The target is the HicA protein from Thermodesulfobacteriota, or possibly one domain of it. The site combines its N-terminal loop, a nearby helix and a loop near the C-terminus, with smaller contributions from other helices and a strand.

Target sequence: MLALNSRQRKTLERIYAEPTRSDVTWPEVRALLEACGASVKEGRGSRVRIGLGAFMLNMHTPHPQKEMKKYMVELAREFLAKIGVGPERE

The binder is a nanobody (VHH), with this starting sequence: ELQLVESGGGLVQAGGSLTVSCAASGRTSGIFLMGWSRQAPGKERELVAVISIGGITKYADTVKGRFTISRDNAKNTLYLQMNSLKPEDTAMYYCAAELFVRSIREYWGQGTQVTVSG

Here is the predicted structure of the unmutated complex.
């Protein structure tokens, strides 16, 4: 099969859902990003740096809960779109 | 509906090179990931290489440094350049694509046979 398992495919669909979901978790998003070949490096506090080739995203992860705030999901969506992982843009 | 057609398979001697191609036709918008898998007789299908629409690639360890995946977006054609071929690379090579329109769907080609002798 291709690089994404069925769980990761579902995560990808949920990241792109409209309206933006409030139940997407950081562990799910991290697993998807790593499966796409992105590096995920933890920094100070809740900071992470996500990188793939020339593309980079710095953001905060949720704490103590696992669920990402909607704007965090939207940042992840934007990064995925930049690296070409996502649905057809109309 | 998306259709994938592989070509370029054949018989090649060990140490040789071969390029297989996969032409995508029909509904090609929404493709975000394409790749190659292979299946040898009596074995399970294994992932060989993938490429995202943005050009990010990933390879199986058994082919790293020898195989190169690439895509010509203008022609909707996927390529796999195979160098330093070994008898162990003998398999049916399948093209696959994942489309994301509303949900993710996976499509496969019919396969092209690569046989490495010697």
């Amino acid at each position: 099969m291709l690089a994404l398992n069925s769980r990761q495919r579902k995560t990808l669909e949920r990241i792109y859902a409209e309206p933006t979901r409030s139940d997407v978790t950081w562990p799910e998003v991290r697993a998807l990003l790593e499966a796409c070949g992105a590096s995920v490096k933890e920094g100070r506090g809740s900071r992470v740096r996500i990188g793939l080739g020339a593309f980079m995203l710095n953001m905060h992860t949720p704490h103590p809960q696992k669920e990402m705030k909607k704007y965090m999901v939207e940042l992840a969506r934007e990064f995925l779109a930049k690296i070409g992982v996502g649905p057809e843009r109309e | 509906e998306l259709q994938l057609v592989e070509s370029g398979g054949g018989l090649v001697q060990a140490g040789g090179s071969l390029t297989v191609s996969c032409a995508a036709s029909g509904r090609t918008s929404g493709i975000f990931l394409m790749g190659w898998s292979r299946q040898a007789p009596g074995k399970e299908r294994e992932l060989v290489a993938v490429i995202s629409i943005g050009g990010i690639t990933k390879y199986a360890d058994t082919v790293k440094g020898r195989f190169t995946i690439s895509r010509d977006n203008a022609k909707n054609t996927l390529y796999l350049q195979m160098n330093s071929l070994k008898p162990e690379d003998t398999a049916m090579y399948y093209c696959a694509a994942e489309l994301f329109v509303r949900s993710i769907r996976e499509y496969w080609g019919q396969g092209t046979q690569v046989t490495v002798s010697g």

All structures and outcomes described here come from computation, not from measurement. Residues are numbered sequentially along each chain, without an antibody numbering scheme.

At the start, the binder's CDR3 lies against target helix residues Arg9, Leu12, Glu13 and Tyr16. All three CDRs reach the target loop from Gly84 to Glu88, and several CDR and framework side chains surround target Leu2. Each round makes one substitution in the parent, meaning the best design so far, and is judged against it.

Round 1 changes phenylalanine 100 to threonine in CDR3, and the variant scores below the parent. The phenyl ring lies against target Leu12, Glu13, Tyr16, Gly86 and Pro87, while the residue's backbone forms a hydrogen bond with that of target Glu88. The threonine variant cannot be placed reliably. A short polar side chain probably cannot span helix and loop as the ring does, and Phe100 stays.

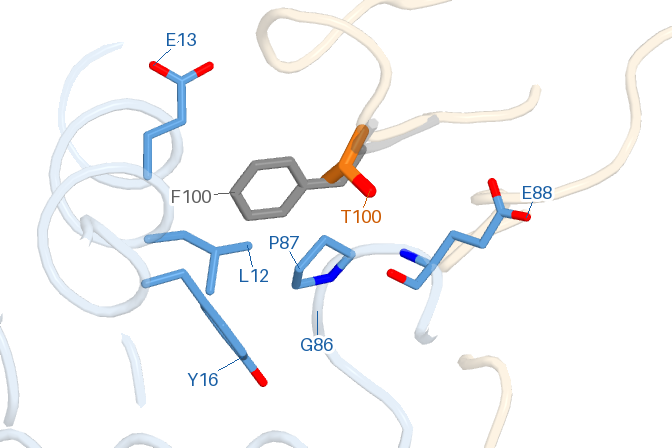
Phenylalanine 100 (gray) to threonine (orange), overlaid on the parent's pose, with target Leu12, Glu13, Tyr16 and Gly86 to Glu88 in blue. Throughout, dashed lines are the polar contacts of just the one model drawn; the text counts only contacts that most of the models share.

In round 2, glycine 30 to leucine in CDR1 is predicted to diminish binding. The glycine only grazes target Gly86 and Glu88, and with leucine the binding geometry is uncertain. There may be little room for a side chain here, or CDR1 may need glycine's backbone freedom. The parent is kept.

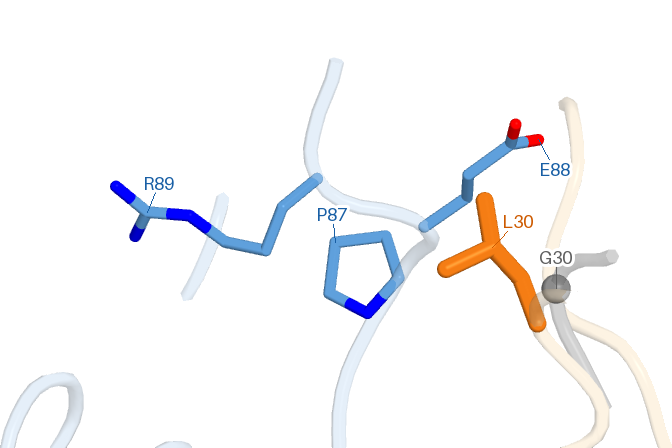
Glycine 30 to leucine, overlaid on the parent's pose, with target Pro87, Glu88 and Arg89.

Round 3 takes alanine 96 to methionine at the base of CDR3, and the modelled interface deteriorates. Alanine's methyl group touches target Leu2, whereas the methionine variant has no dependable placement. Both side chains are nonpolar, so the likely problem is length: methionine may crowd the space that the target leucine occupies. Ala96 remains.

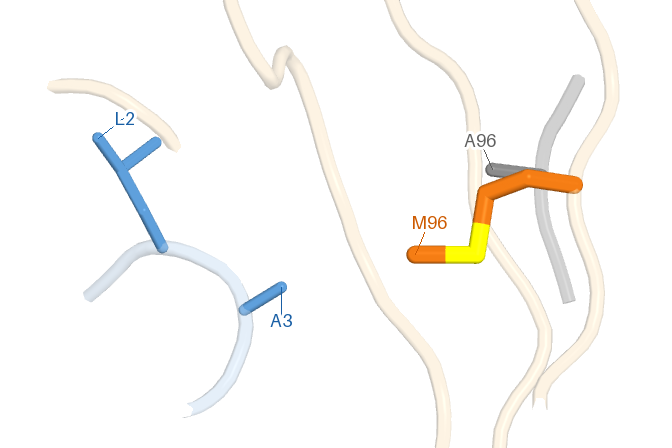
Alanine 96 to methionine, with target Leu2 and Ala3.

Round 4, isoleucine 104 to valine in CDR3, is predicted to be advantageous. Both residues rest against target Arg9, Leu12 and Glu13 and make a backbone hydrogen bond to that glutamate. Valine keeps the branched, nonpolar shape with one carbon fewer and may fit the helix more comfortably, though the unchanged contacts do not explain the gain. This variant becomes the parent.

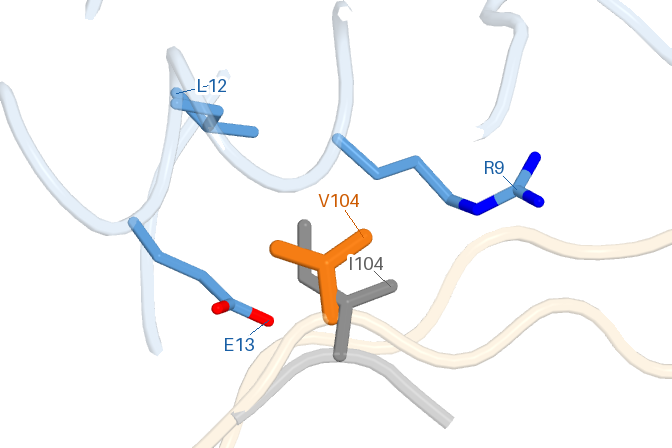
Isoleucine 104 to valine, with target Arg9, Leu12 and Glu13.

Round 5 changes phenylalanine 32 to isoleucine in CDR1 and scores far below the parent. In the parent, the ring meets target Leu4, Leu12 and Val85, a hydrophobic cluster drawn from both ends of the chain. The isoleucine variant yields no trustworthy arrangement, which suggests that hydrophobicity cannot make up for the lost reach and flat surface. Phe32 is retained.

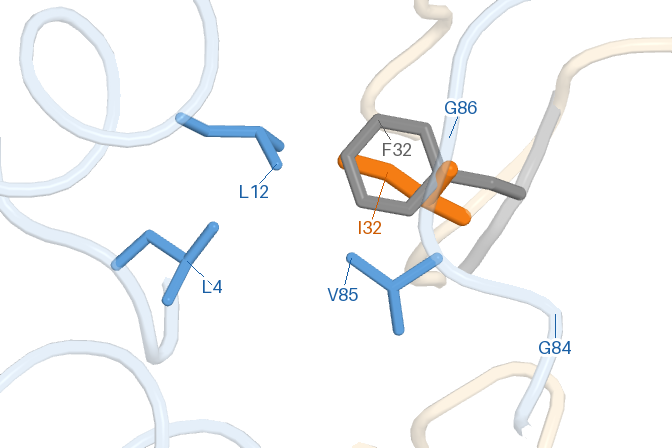
Phenylalanine 32 to isoleucine, with target Leu4, Leu12 and Gly84 to Gly86.

In round 6, valine 104 to alanine is predicted to be severely damaging. Valine's branches cover part of the target helix at Arg9, Leu12 and Glu13, and without them the binder's position is uncertain. Alanine could in principle make the same backbone hydrogen bond, so lost side-chain contact is the likelier cause. Val104 stays.

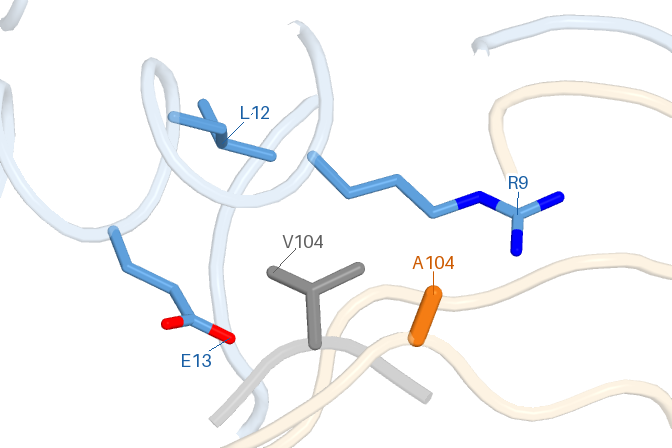
Valine 104 to alanine, with target Arg9, Leu12 and Glu13.

Round 7, valine 104 to lysine, is predicted to destabilize the complex greatly. Valine's fit against the helix gives way to a model too uncertain to read contacts from. Lysine would bring a long, positively charged chain close to target Arg9 and the nonpolar Leu12, plausibly a mismatch in both shape and charge. The substitution is dropped.

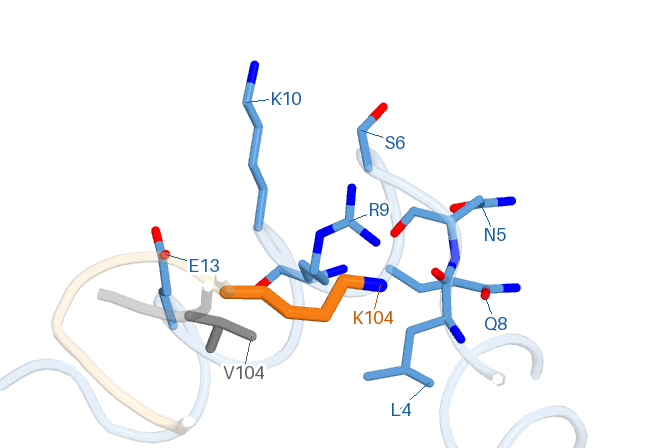
Valine 104 to lysine, overlaid on the parent's pose, with target residues including Leu4, Arg9, Lys10 and Glu13.

Round 8 changes arginine 27 to glutamine in CDR1 and scores about level with the parent. Neither side chain makes a lasting contact with the target, which fits the lack of effect from removing the positive charge. The parent keeps Arg27.

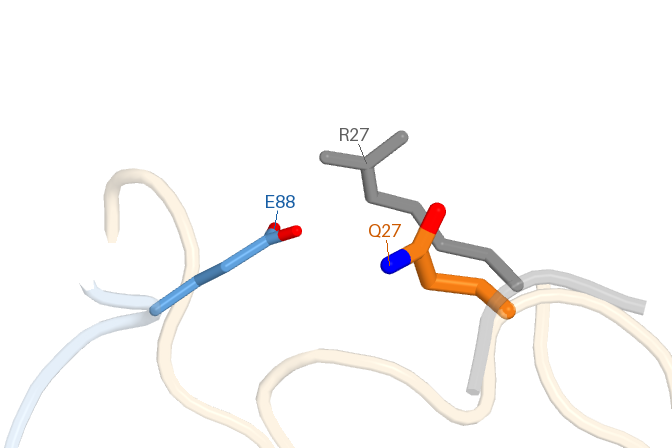
Arginine 27 to glutamine, with target Glu88.

With serine 52 to aspartate in CDR2, in round 9, the modelled interface deteriorates. Either residue only brushes target Ile83, and a new contact between binder Leu33 and target Ala3 does not prevent the decline. The contacts offer no clear cause, although a carboxylate may lose water here without finding a positive partner. Ser52 is kept.

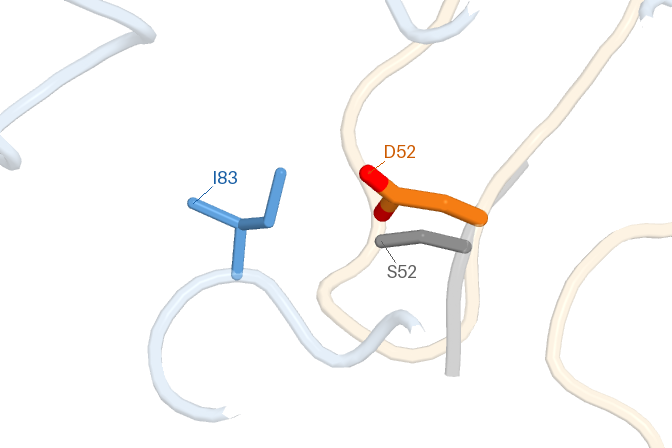
Serine 52 to aspartate, with target Ile83.

Round 10 takes phenylalanine 32 to leucine, which is predicted to diminish binding sharply. The ring's contacts with target Leu4, Leu12 and Val85 have no reliable counterpart, because the variant's placement is uncertain. Leucine branches differently from isoleucine yet also fares badly, pointing to the missing ring as the shared problem. The parent is unchanged.

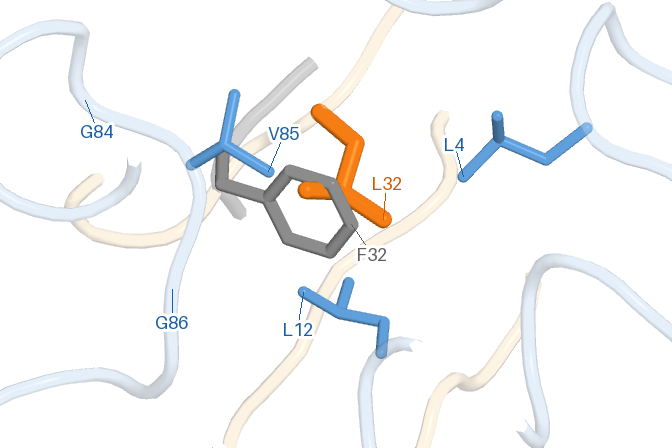
Phenylalanine 32 to leucine, with target Leu4, Leu12 and Gly84 to Gly86.

In round 11, isoleucine 53 to arginine in CDR2 is predicted to boost binding. Isoleucine contacts only target Gly84. Arginine keeps that contact, extends to target Glu88 and forms hydrogen bonds with the backbone of target Gly86 and Pro87. Loops often leave carbonyl oxygens exposed, and a long side chain that donates hydrogen bonds probably suits this one. Arg53 is carried forward alongside Val104.

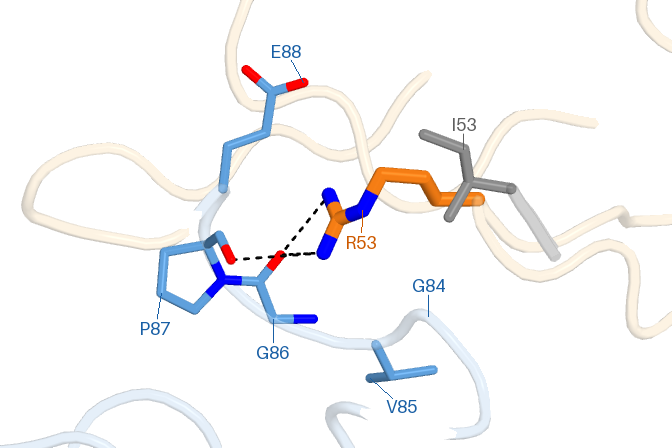
Isoleucine 53 to arginine, with the target loop from Gly84 to Glu88.

Round 12, glycine 35 to glutamine at the end of CDR1, is predicted to be tolerated, with no clear gain. Glycine hardly reaches target Leu2, while glutamine lies against it and hydrogen-bonds to the backbone of target Met1 and Ala3. Binder Ser37 also gains a hydrogen bond to the Met1 backbone, and binder Ile56 meets target Phe55. However, target Leu2 loses its contacts with binder Leu47 and Ala96, and its backbone hydrogen bond with binder Glu106 becomes a simple contact. The gains and losses appear to cancel, and Gly35 stays.

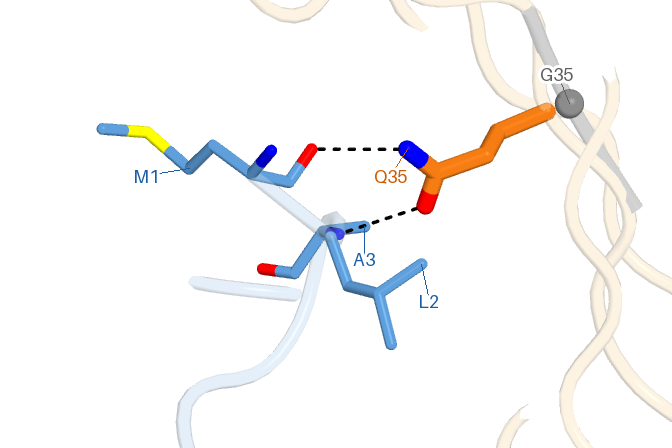
Glycine 35 to glutamine, with target Met1, Leu2 and Ala3.

Round 13 changes phenylalanine 100 to asparagine, and the modelled interface deteriorates badly. The parent's ring joins target Leu12, Glu13 and Tyr16 to Gly86 and Pro87, whereas the variant has no well-defined position. Like threonine, asparagine is smaller and polar, and presumably leaves much of this surface uncovered. Phe100 remains.

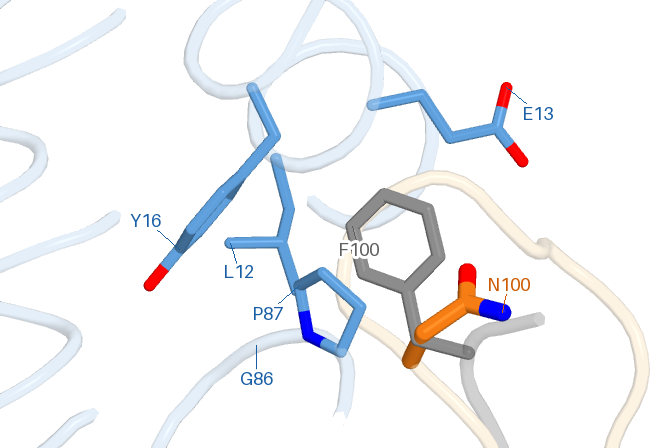
Phenylalanine 100 to asparagine, overlaid on the parent's pose, with target Leu12, Glu13, Tyr16, Gly86 and Pro87.

In round 14, phenylalanine 32 to glycine scores far below the parent. The ring at this stage touches target Gly86 as well as Leu4, Leu12 and Val85, and without it no convincing complex emerges. Removing the side chain probably leaves a gap over the hydrophobic cluster and may also loosen CDR1. The variant is set aside.

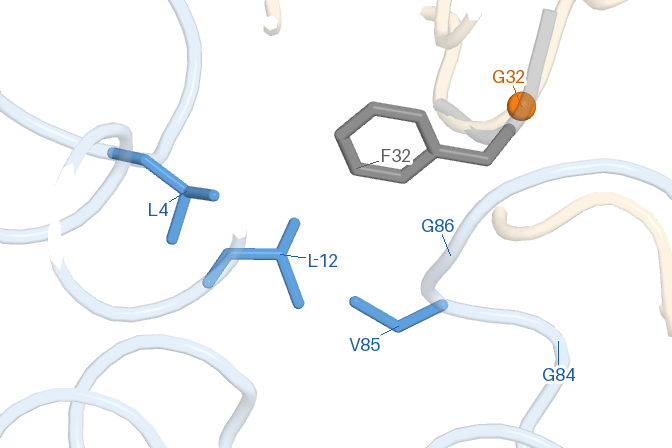
Phenylalanine 32 to glycine, overlaid on the parent's pose, with target Leu4, Leu12 and Gly84 to Gly86.

Round 15 takes lysine 58 to asparagine in CDR2, leaving predicted binding about the same. Lysine hydrogen-bonds to the backbone of target Ala35, while the shorter asparagine only skims target Cys36 and Gly37. Binder Ile56 gains a contact with target Phe55. Either that compensates or the lysine's bond contributes little. Lys58 is retained.

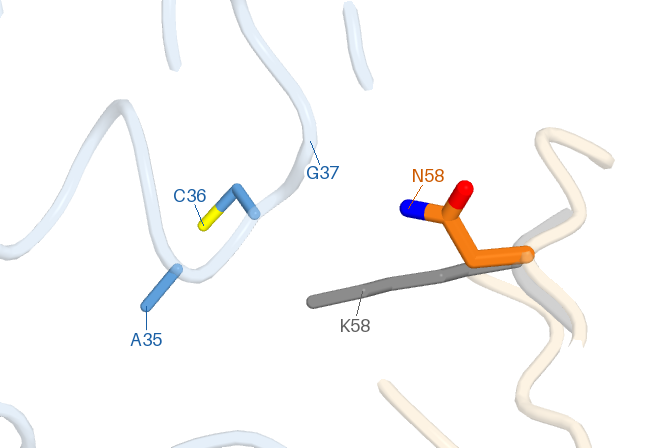
Lysine 58 to asparagine, with target Ala35, Cys36 and Gly37.

Round 16, serine 29 to arginine in CDR1, is predicted to be neutral. A marginal contact with target Glu88 becomes a salt bridge, and binder Ile56 again meets target Phe55. An exposed ion pair often returns little more than it costs to desolvate and immobilize two flexible side chains, which may be the case here. The parent keeps Ser29.

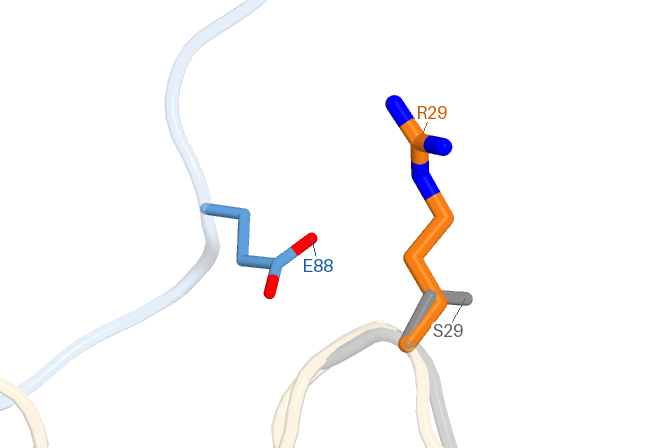
Serine 29 to arginine, with target Glu88.

Round 17 changes phenylalanine 32 to valine and is predicted to be highly damaging. Valine still touches target Val85 and Gly86 but no longer reaches Leu4 or Leu12. Binder Phe100 gains a backbone hydrogen bond with target Glu88, while binder Arg53 loses its bond to target Pro87. This supports the inference that position 32 needs to span the whole hydrophobic cluster. Phe32 stays.

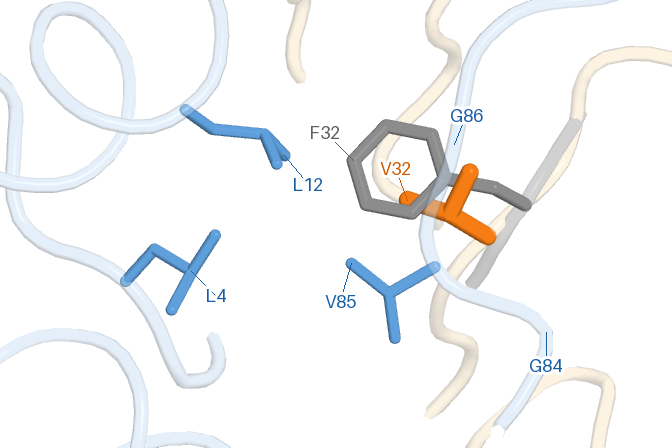
Phenylalanine 32 to valine, with target Leu4, Leu12 and Gly84 to Gly86.

In round 18, glutamate 98 to leucine in CDR3 scores above the parent. Glutamate touches target Leu2 and forms a salt bridge with target Arg9. Leucine gives up the ion pair but lies against both residues and adds target Leu4. Elsewhere, binder Leu47 loses contact with target Leu2, binder Glu106 loses its hydrogen bond to that residue's backbone, and binder Trp108 parts from target Met1. A nonpolar side chain beside the two target leucines apparently outweighs these losses, and Leu98 is adopted.

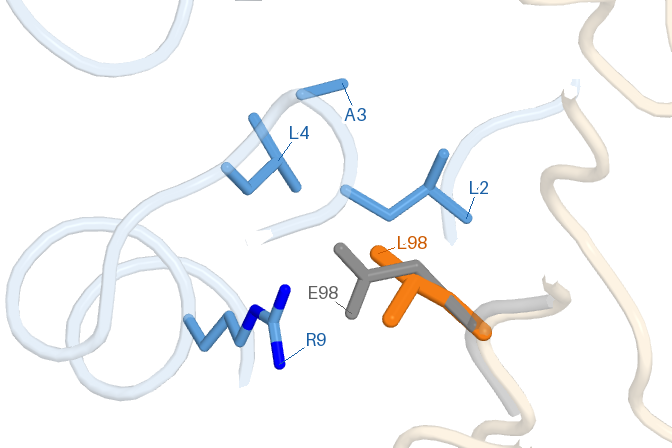
Glutamate 98 to leucine, with target Leu2, Ala3, Leu4 and Arg9.

The best design overall combines isoleucine 104 to valine, isoleucine 53 to arginine and glutamate 98 to leucine. It scores far above the starting design, and its interface is predicted with confidence.

Final sequence: ELQLVESGGGLVQAGGSLTVSCAASGRTSGIFLMGWSRQAPGKERELVAVISRGGITKYADTVKGRFTISRDNAKNTLYLQMNSLKPEDTAMYYCAALLFVRSVREYWGQGTQVTVSG

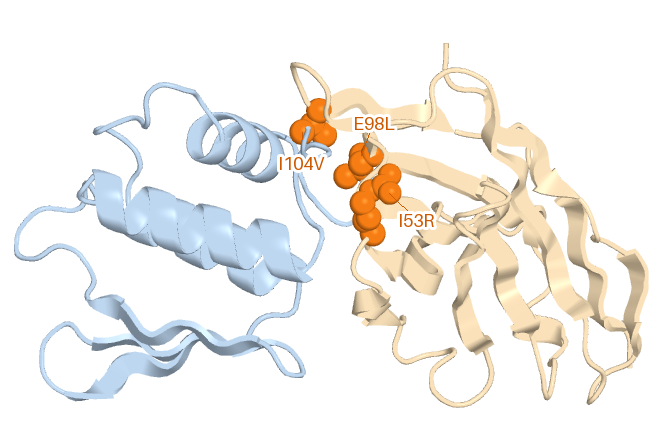
The whole final complex, with the target in pale blue, the binder in pale orange and the side chains that differ from the start as orange spheres.

The predictions favor a binder built around two aromatic rings. Phe32 spans target Leu4, Leu12, Val85 and Gly86, and Phe100 links the target's helix to its C-terminal loop. Nearby, they favor aliphatic side chains of the appropriate size: alanine at 96 against target Leu2, leucine at 98 against target Leu2, Leu4 and Arg9, and valine at 104 against the helix, where it outperforms both isoleucine and alanine. Binder Glu106 still supplies a salt bridge to target Arg9, which may be why position 98 can do without a charge.

Along the target's C-terminal stretch, the predictions favor small residues at binder positions 30 and 52. In the final model, the Gly30 backbone hydrogen-bonds to target Glu88, and Ser52 to the backbone of target Ile83. Arginine is preferred to isoleucine at 53, although only its contact with target Gly84 persists in that model, so its hydrogen bonds are a tentative explanation.

The changes to avoid, on these predictions, are smaller nonaromatic residues at 32 or 100, bulk at 30 or 96, aspartate at 52, and alanine or lysine at 104. The polar substitutions tried at 27, 29, 35 and 58 make little difference to predicted binding, even when they add hydrogen bonds or a salt bridge.